# Shaping a minibinder for a bacterial response regulator domain

Our target is a bacterial protein containing a response regulatory domain, a fold familiar from two-component signalling.

Target sequence: MPGGRLVSGGGAGGAGGAGGGGAGTAHPAATVLVVDDEAPLRRVLERALTREGFRVLSAASAEAAYELLGTEQPDAILLDIHLPTMSGLSLYLAVLARWPALTGRIAIVTGDAEAEEVSAWLARNPCPLIRKPFDLRQITAWIASVLRWRGEQAGNG

The site combines helical surface with a loop, and much of it is nonpolar. We approach it with a minibinder of 72 residues.

Starting binder: MSKRERFREKLRELSPELLELLDKWEKWLEENGEKFNMKSYFKFIKEQGIKSPVAEDFFVLLAMSFPNIDDQ

The predicted pose of the binder on its target:
């Protein structure tokens, strides 16, 4: 089964060694890429996630995000569907084709999850989804689950 | 057959619009001295003012067919 369907099991895998408490750890900060063309939302997310100890990268377009991924290796991506020039759904597919290790590490952020076209796409491309409006705790919980899964794979490896 | 020739044949089978886009991009690359990579594709669609489902499909197909397009 290719793909990030393991996200649903992230909680069951429990604590990766690095995930507990967090205080006093020497582990490198995890990197989160935020892709959204709304500058105020990007800044709120950047500040909030930085406060949580993440390194945050931002892109205002699909092109900028794709180029960043050529030189950066984020641990998690928050990807808005509505981007200038092209759909975030097209970016999602291109990114996974180029970097399949990101499967399960990209969450689609949208207010349109129940629109028929988006729902049909998600049925064919099951992936993490975060609906707007959202609570920042919802986002950090999802990122933590992704990092616990990564820690389990690295620890088991 | 080179990887680019195989890509061209795949586009020909899928739709004439995708093949036409490839022809336009390759001509633009030659005219501008640019390399066949994703950065030049983004530059091309931006400079030509292209915003279409065909260009989005092309982007995905390009990424799928050349996962190392930006490597040396």
């Amino acid at each position: 089964m290719p793909g990030g369907r393991l996200v649903s099991g992230g909680g069951a895998g429990g604590a990766g060694g690095a995930g507990g408490g967090g205080a006093g750890t020497a582990h490198p900060a995890a990197t989160v890429l935020v892709v959204d063309d709304e500058a105020p939302l990007r800044r709120v997310l950047e500040r909030a996630l930085t406060r949580e100890g993440f390194r945050v990268l931002s892109a205002a377009s699909a092109e900028a995000a794709y180029e960043l991924l050529g030189t950066e290796q984020p641990d998690a991506i928050l990807l808005d569907i509505h981007l200038p020039t092209m759909s975030g759904l097209s970016l999602y597919l291109a990114v996974l084709a180029r970097w399949p290790a990101l499967t399960g590490r990209i969450a689609i952020v949208t207010g349109d999850a129940e629109a028929e076209e988006v729902s049909a796409w998600l049925a064919r491309n099951p992936c993490p989804l975060i609906r707007k409006p959202f609570d920042l705790r919802q986002i950090t919980a999802w990122i933590a689950s992704v990092l616990r899964w990564r820690g389990e794979q690295a620890g088991n490896g | 057959m080179s990887k680019r020739e195989r890509f061209r044949e795949k586009l020909r089978e899928l739709s004439p619009e995708l093949l036409e886009l490839l022809d336009k991009w390759e001509k633009w690359l030659e005219e501008n001295g640019e390399k066949f990579n994703m950065k030049s594709y983004f530059k091309f669609i931006k400079e030509q003012g292209i915003k279409s489902p065909v260009a989005e499909d092309f982007f995905v197909l390009l990424a799928m067919s050349f996962p190392n397009i930006d490597d040396q």

Every structure and outcome here comes from computation, and none has been measured in an experiment.

On the target, E63 and Y66 lie on one helix, the loop carries T85, M86 and S87, and the next helix runs through S90, A94, A97 and R98. The binder meets this surface mainly with its third and fourth helices and the loop that follows them. Each candidate is made from the running best and compared with it.

## The patch around the target's M86

We begin with F42N, in the binder's third helix, where the phenylalanine rests against the target's E63, Y66 and M86. The candidate ranks far lower, and we keep the starting design. No reliable pose emerges. A small polar amide is probably a poor cover for tyrosine and methionine surfaces.

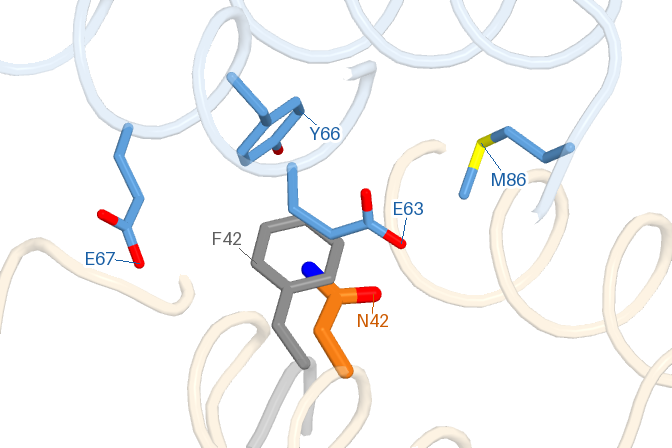
F42N near the target's E63, Y66 and M86, with the old side chain gray, the new one orange and target residues blue. Only one of the repeated predictions is pictured each time, with dashes for its possible hydrogen bonds; the text goes by what most predictions agree on, which may be fewer bonds.

Next is E56L, in the fourth helix. The glutamate lies against the target's M86 and S90, and hydrogen bonds to S90 and the backbone of S87. Computed binding drops sharply, and the complex has no dependable arrangement. Leucine's side chain cannot form hydrogen bonds, which is the likely problem.

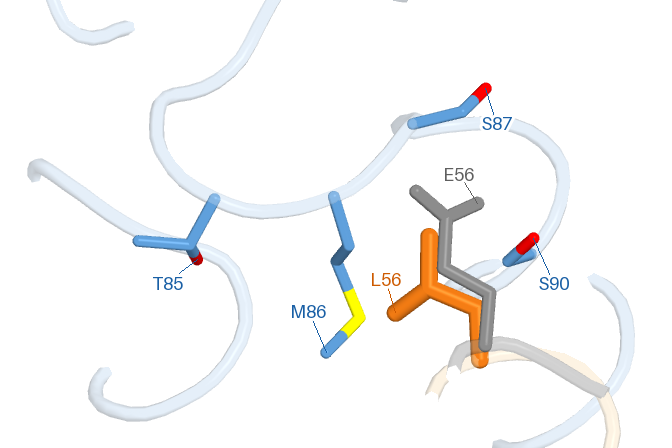
E56L, laid onto the earlier design's pose, beside the target's M86, S87 and S90.

E56D shortens that same hydrogen-bonding glutamate by one carbon. It comes out ahead in the prediction and becomes the running best. Aspartate keeps the packing and the bond to the target's S87 backbone, though the bond to S90 is absent in this model. The binder's F42 also reaches the target's A62. A shorter acid may let the surfaces settle closer while holding the same backbone anchor.

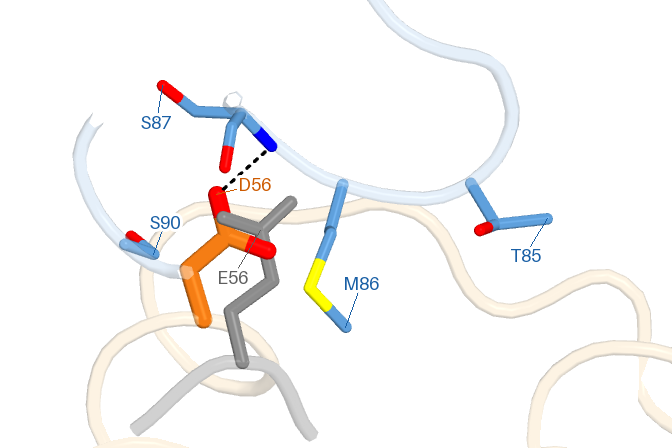
E56D with the target's T85, M86, S87 and S90.

## The rim and the supporting helices

Now take K39N and I50V together. The binder's K39, in the third helix, only grazes the target's E63 and E67, while I50, in a loop, brushes T85. This candidate is expected to be a weaker binder and is set aside. N39 still skims E67, V50 has no lasting contact, and F42 loses A62. Removing a positive charge near acidic residues could matter, but so could trimming the loop residue.

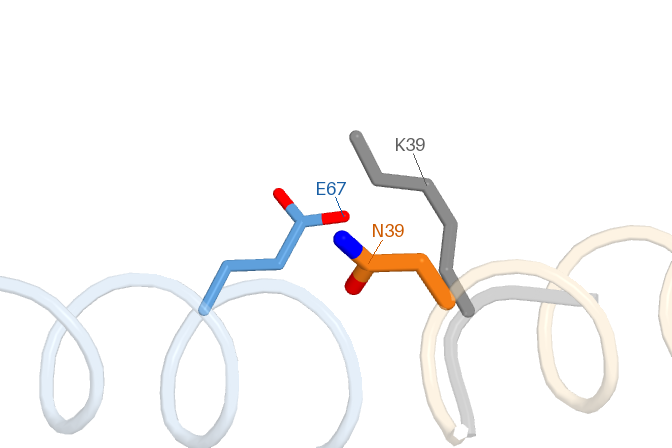
K39N next to the target's E67.

Another pair is W25Y, in the binder's second helix, and D57E, in its fourth. Neither original residue has a steady contact with the target. Computed binding goes up, and both mutations join the running best. The new residues make no steady contact either, so the interface offers no explanation. An effect on the binder's own fold is possible, but we cannot credit either mutation alone.

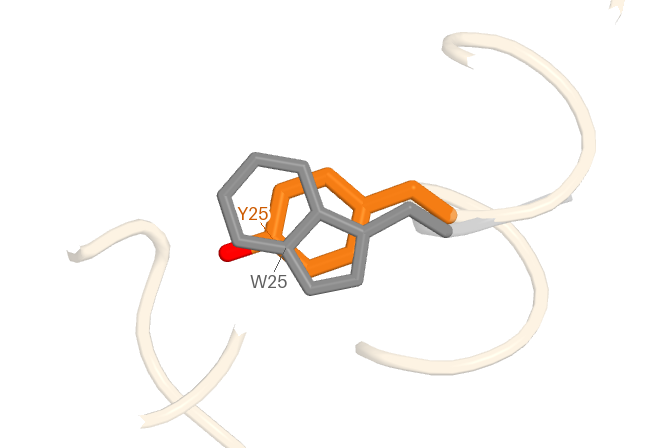
W25Y, with no target residue close enough to be drawn.

M64K changes a fourth-helix methionine that leans on the target's A97. It ranks higher, so we carry it forward. Lysine touches the same alanine, leaving no obvious cause among the contacts. Perhaps its carbon chain supplies the packing while its charged tip suits the surrounding water.

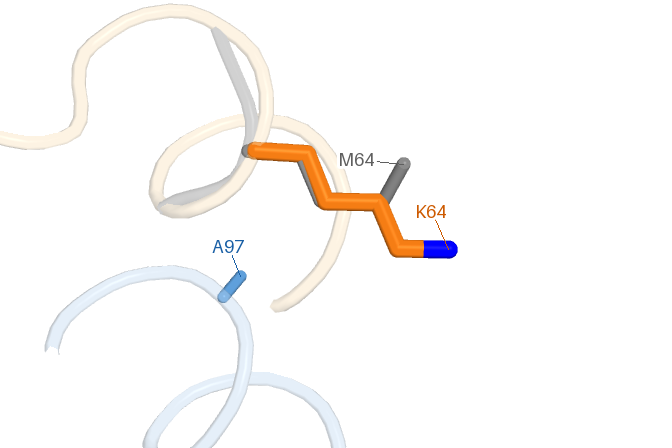
M64K beside the target's A97.

## Between the target's Y66 and its loop

F42M and D56M arrive together. The binder's F42 covers the target's A62, E63, Y66 and M86. Its D56 packs against M86 and S90, and in the running best it hydrogen bonds to S90 as well as the S87 backbone. The pair is predicted to impair binding severely, and no trustworthy pose remains. Losing the acid is a plausible cause, given E56L, though the ring disappears at the same time.

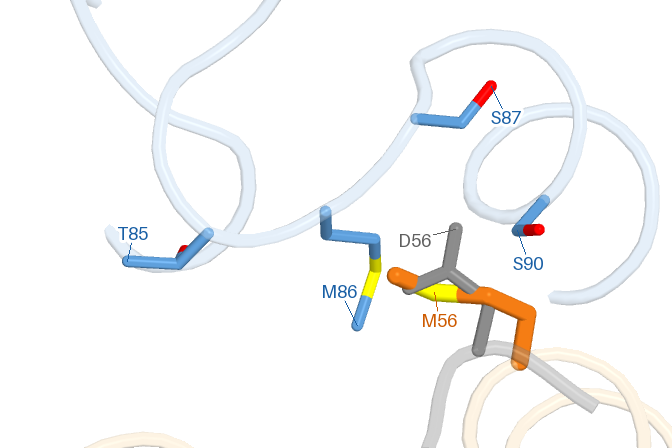
D56M with the target's T85, M86, S87 and S90.

With F59I we turn to a fourth-helix ring that touches the target's Y66, M86 and A94. The candidate falls behind in the prediction. Isoleucine retains only M86. It is still hydrophobic, but apparently too short to span the space between the target's two helices.

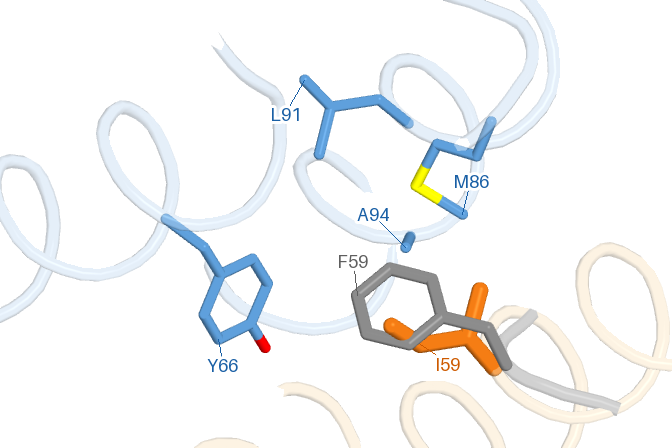
F59I among the target's Y66, M86, L91 and A94.

F42Y adds a hydroxyl to the binder's ring that sits on the target's A62, E63, Y66 and M86. The ranking is essentially unchanged, and we keep phenylalanine. Tyrosine gives up Y66, picks up T85 and hydrogen bonds to the backbone of P84. Elsewhere, the binder's K39 forms a salt bridge with the target's E67, and its I45 meets T85. These gains may simply offset the lost contact between aromatic rings.

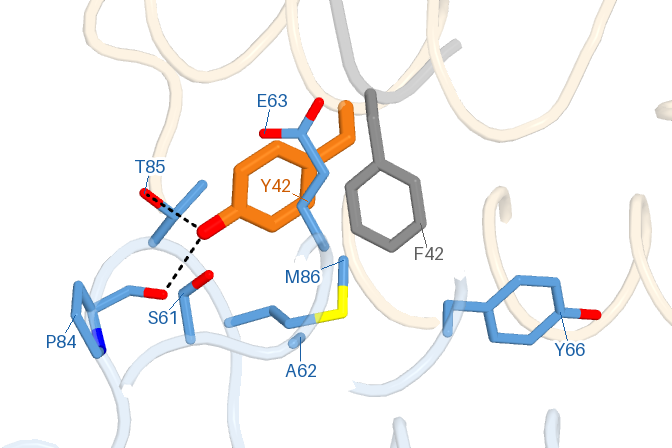
F42Y with the target's A62, E63, Y66, P84, T85 and M86.

K51L replaces a lysine in a binder loop that lies against the target's T85. Computed binding goes down. Leucine still touches T85, while a salt bridge from the binder's D70 to the target's R98 disappears. That is a different part of the interface, and its connection to the outcome is uncertain.

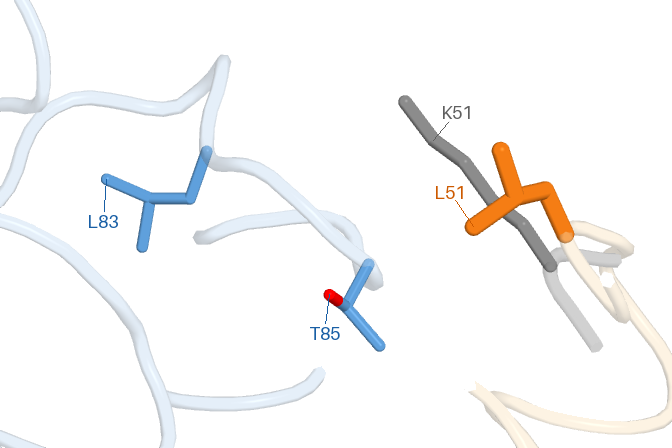
K51L near the target's L83 and T85.

F42A and I45V both shrink side chains in the binder's third helix. F42 spans the target's A62, E63, Y66 and M86, whereas I45 has no consistent partner. The prediction puts this candidate far behind. Alanine reaches only E63, and valine has no steady contact. The uncovered nonpolar patch is the likelier cause, although the two mutations are not separated.

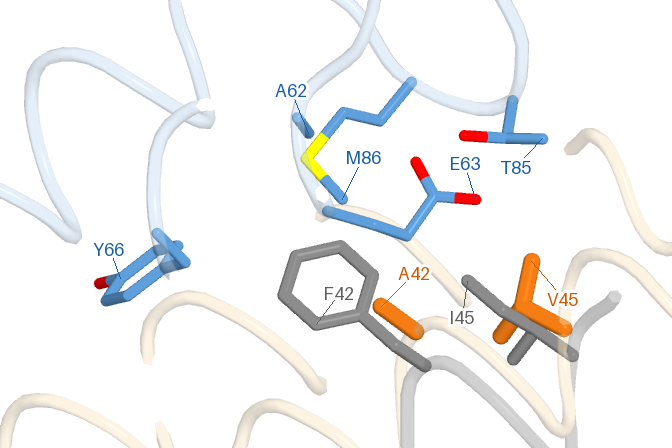
F42A and I45V, with the target's A62, E63, Y66, T85 and M86.

D56T puts a hydroxyl-bearing residue in place of the binder's aspartate, which bonds to the target's S87 backbone and S90. We get a far lower ranking and no credible pose. Threonine can hydrogen bond, but it is neutral and branches close to the backbone. This spot seems to need the charge or geometry of a carboxylate.

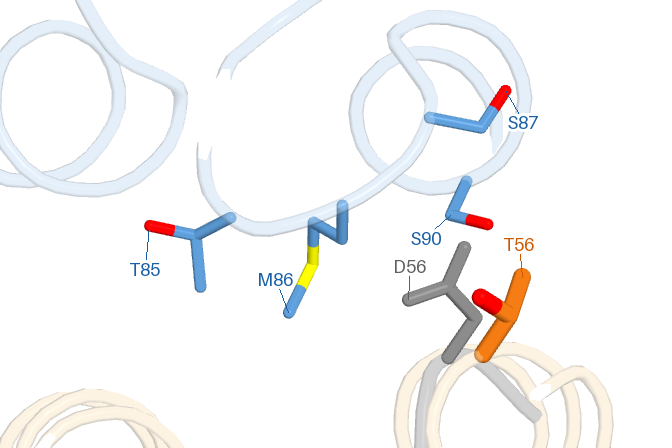
D56T beside the target's M86, S87 and S90.

F42R brings a long, positive side chain to where the binder's phenylalanine meets the target's A62, E63, Y66 and M86. It is expected to be a much weaker binder, with no well-defined placement on the target. Although E63 offers an opposite charge, burying arginine against Y66 and M86 probably costs more than that pairing could return.

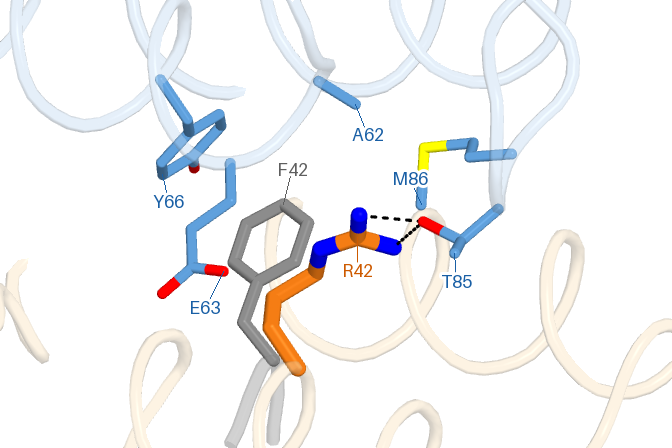
F42R with the target's A62, E63, Y66 and M86.

## The helical face around the target's A94

A63W swaps a small alanine in the binder's fourth helix, which packs against the target's A94, for the largest side chain. Computed binding falls steeply. Tryptophan reaches the target's Y66, A94, V95, R98 and W99. New contacts also link the binder's K51, P67 and D70 to the target's L83, R98 and Y66, respectively.

But look along the fourth helix: the binder's F59 loses Y66, V60 loses L93 and K64 loses A97. The bulky ring seems to wedge this helix out of its seat, and the added contacts do not compensate.

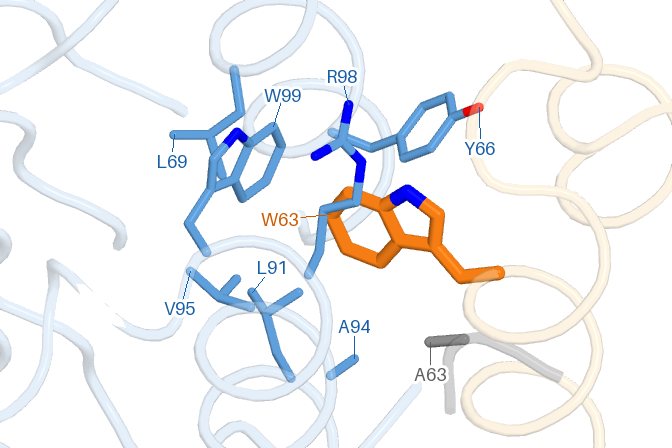
A63W among the target's Y66, A94, V95, R98 and W99.

## Along the target's loop

D56L tries leucine at this position in the current binder, replacing the aspartate that bonds to the target's S87 backbone and S90. It ranks far lower, and the complex cannot be placed with confidence. As with E56L, a hydrocarbon side chain presumably leaves those polar groups without a partner.

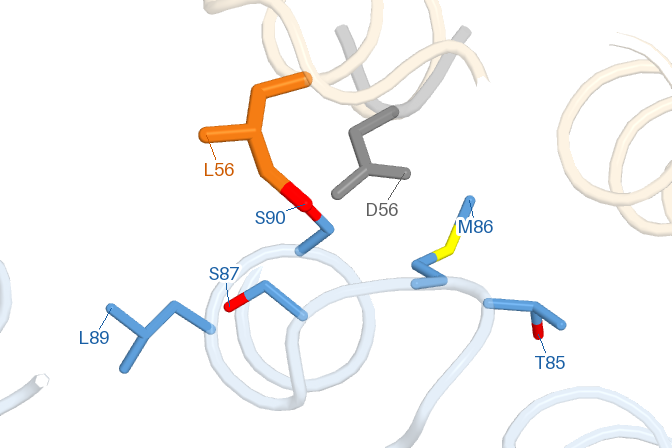
D56L with the target's M86, S87, L89 and S90.

K51Y places an aromatic ring where the binder's loop lysine touches the target's T85. The prediction is about level, so lysine stays. Tyrosine keeps T85, while the binder's D56 loses its bond to S90 and its D70 loses the salt bridge to R98. That bridge also vanishes with K51L, so its loss alone cannot account for leucine's lower ranking.

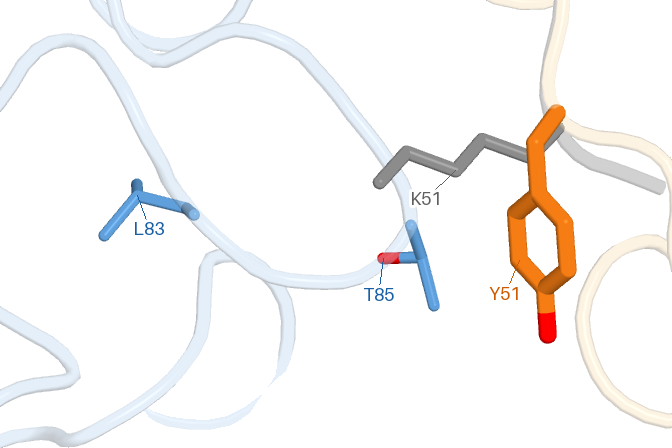
K51Y near the target's L83 and T85.

F42M and K51I together replace the binder's ring over the target's A62, E63, Y66 and M86, and its lysine against T85. Computed binding hardly moves, and the running best stands. Methionine holds E63 and Y66, and isoleucine keeps T85. A sizeable nonpolar chain can apparently stand in for the ring, at least alongside I51. This points toward D56M as the main liability in the earlier methionine pair.

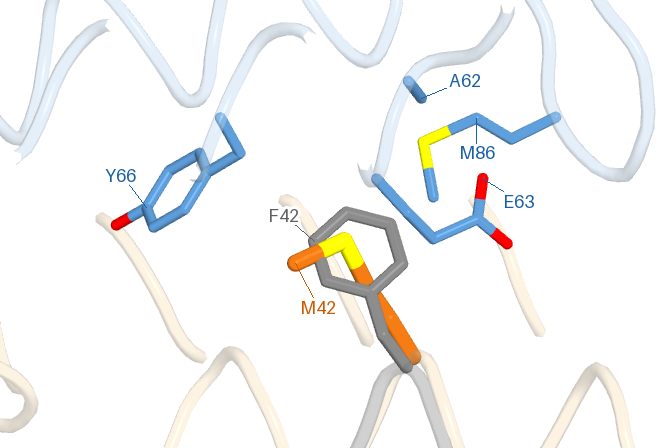
F42M with the target's A62, E63, Y66 and M86.

## The interface as a whole

The overall best design carries W25Y, E56D, D57E and M64K. It ranks far above the start, and its interface is predicted with confidence.

Final binder: MSKRERFREKLRELSPELLELLDKYEKWLEENGEKFNMKSYFKFIKEQGIKSPVADEFFVLLAKSFPNIDDQ

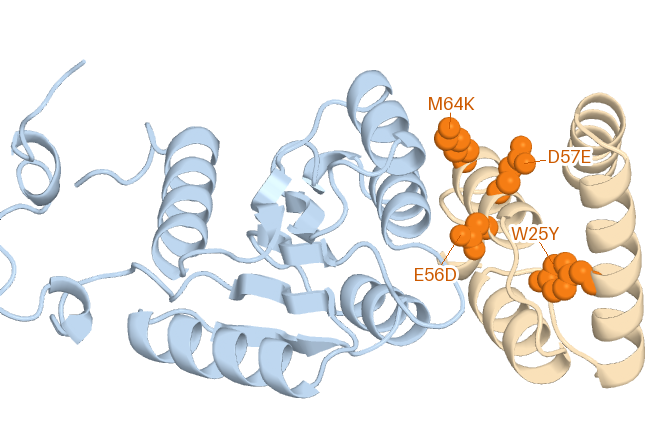
The final complex, with the target pale blue, the binder pale orange and side chains that differ from the start shown as orange spheres.

So what does this target want? The predictions favor a carboxylate at binder position 56, facing the target's S87 backbone and S90, with aspartate ahead of glutamate. Every candidate with leucine, methionine or threonine there does badly.

Beside that anchor, they favor substantial, mostly nonpolar side chains over the target's Y66 and M86. At binder position 42, phenylalanine and tyrosine both serve, as does methionine when paired with I51. Avoid asparagine, arginine and probably alanine there. At position 59, phenylalanine is preferred to the shorter isoleucine. The binder's M38 and V60 extend the packing but are untested. Keep binder position 63 small against the target's A94, since tryptophan appears to disrupt its neighbors.

At the rim, the predictions favor lysine over methionine at binder position 64, and accept lysine or tyrosine at 51 more readily than leucine. The final model also pairs the binder's K46 with the target's E63, and its D70 and D71 with R98, though these residues are never mutated. Above all, the predictions favor keeping the acid anchor and the close nonpolar fit over adding contacts at their expense.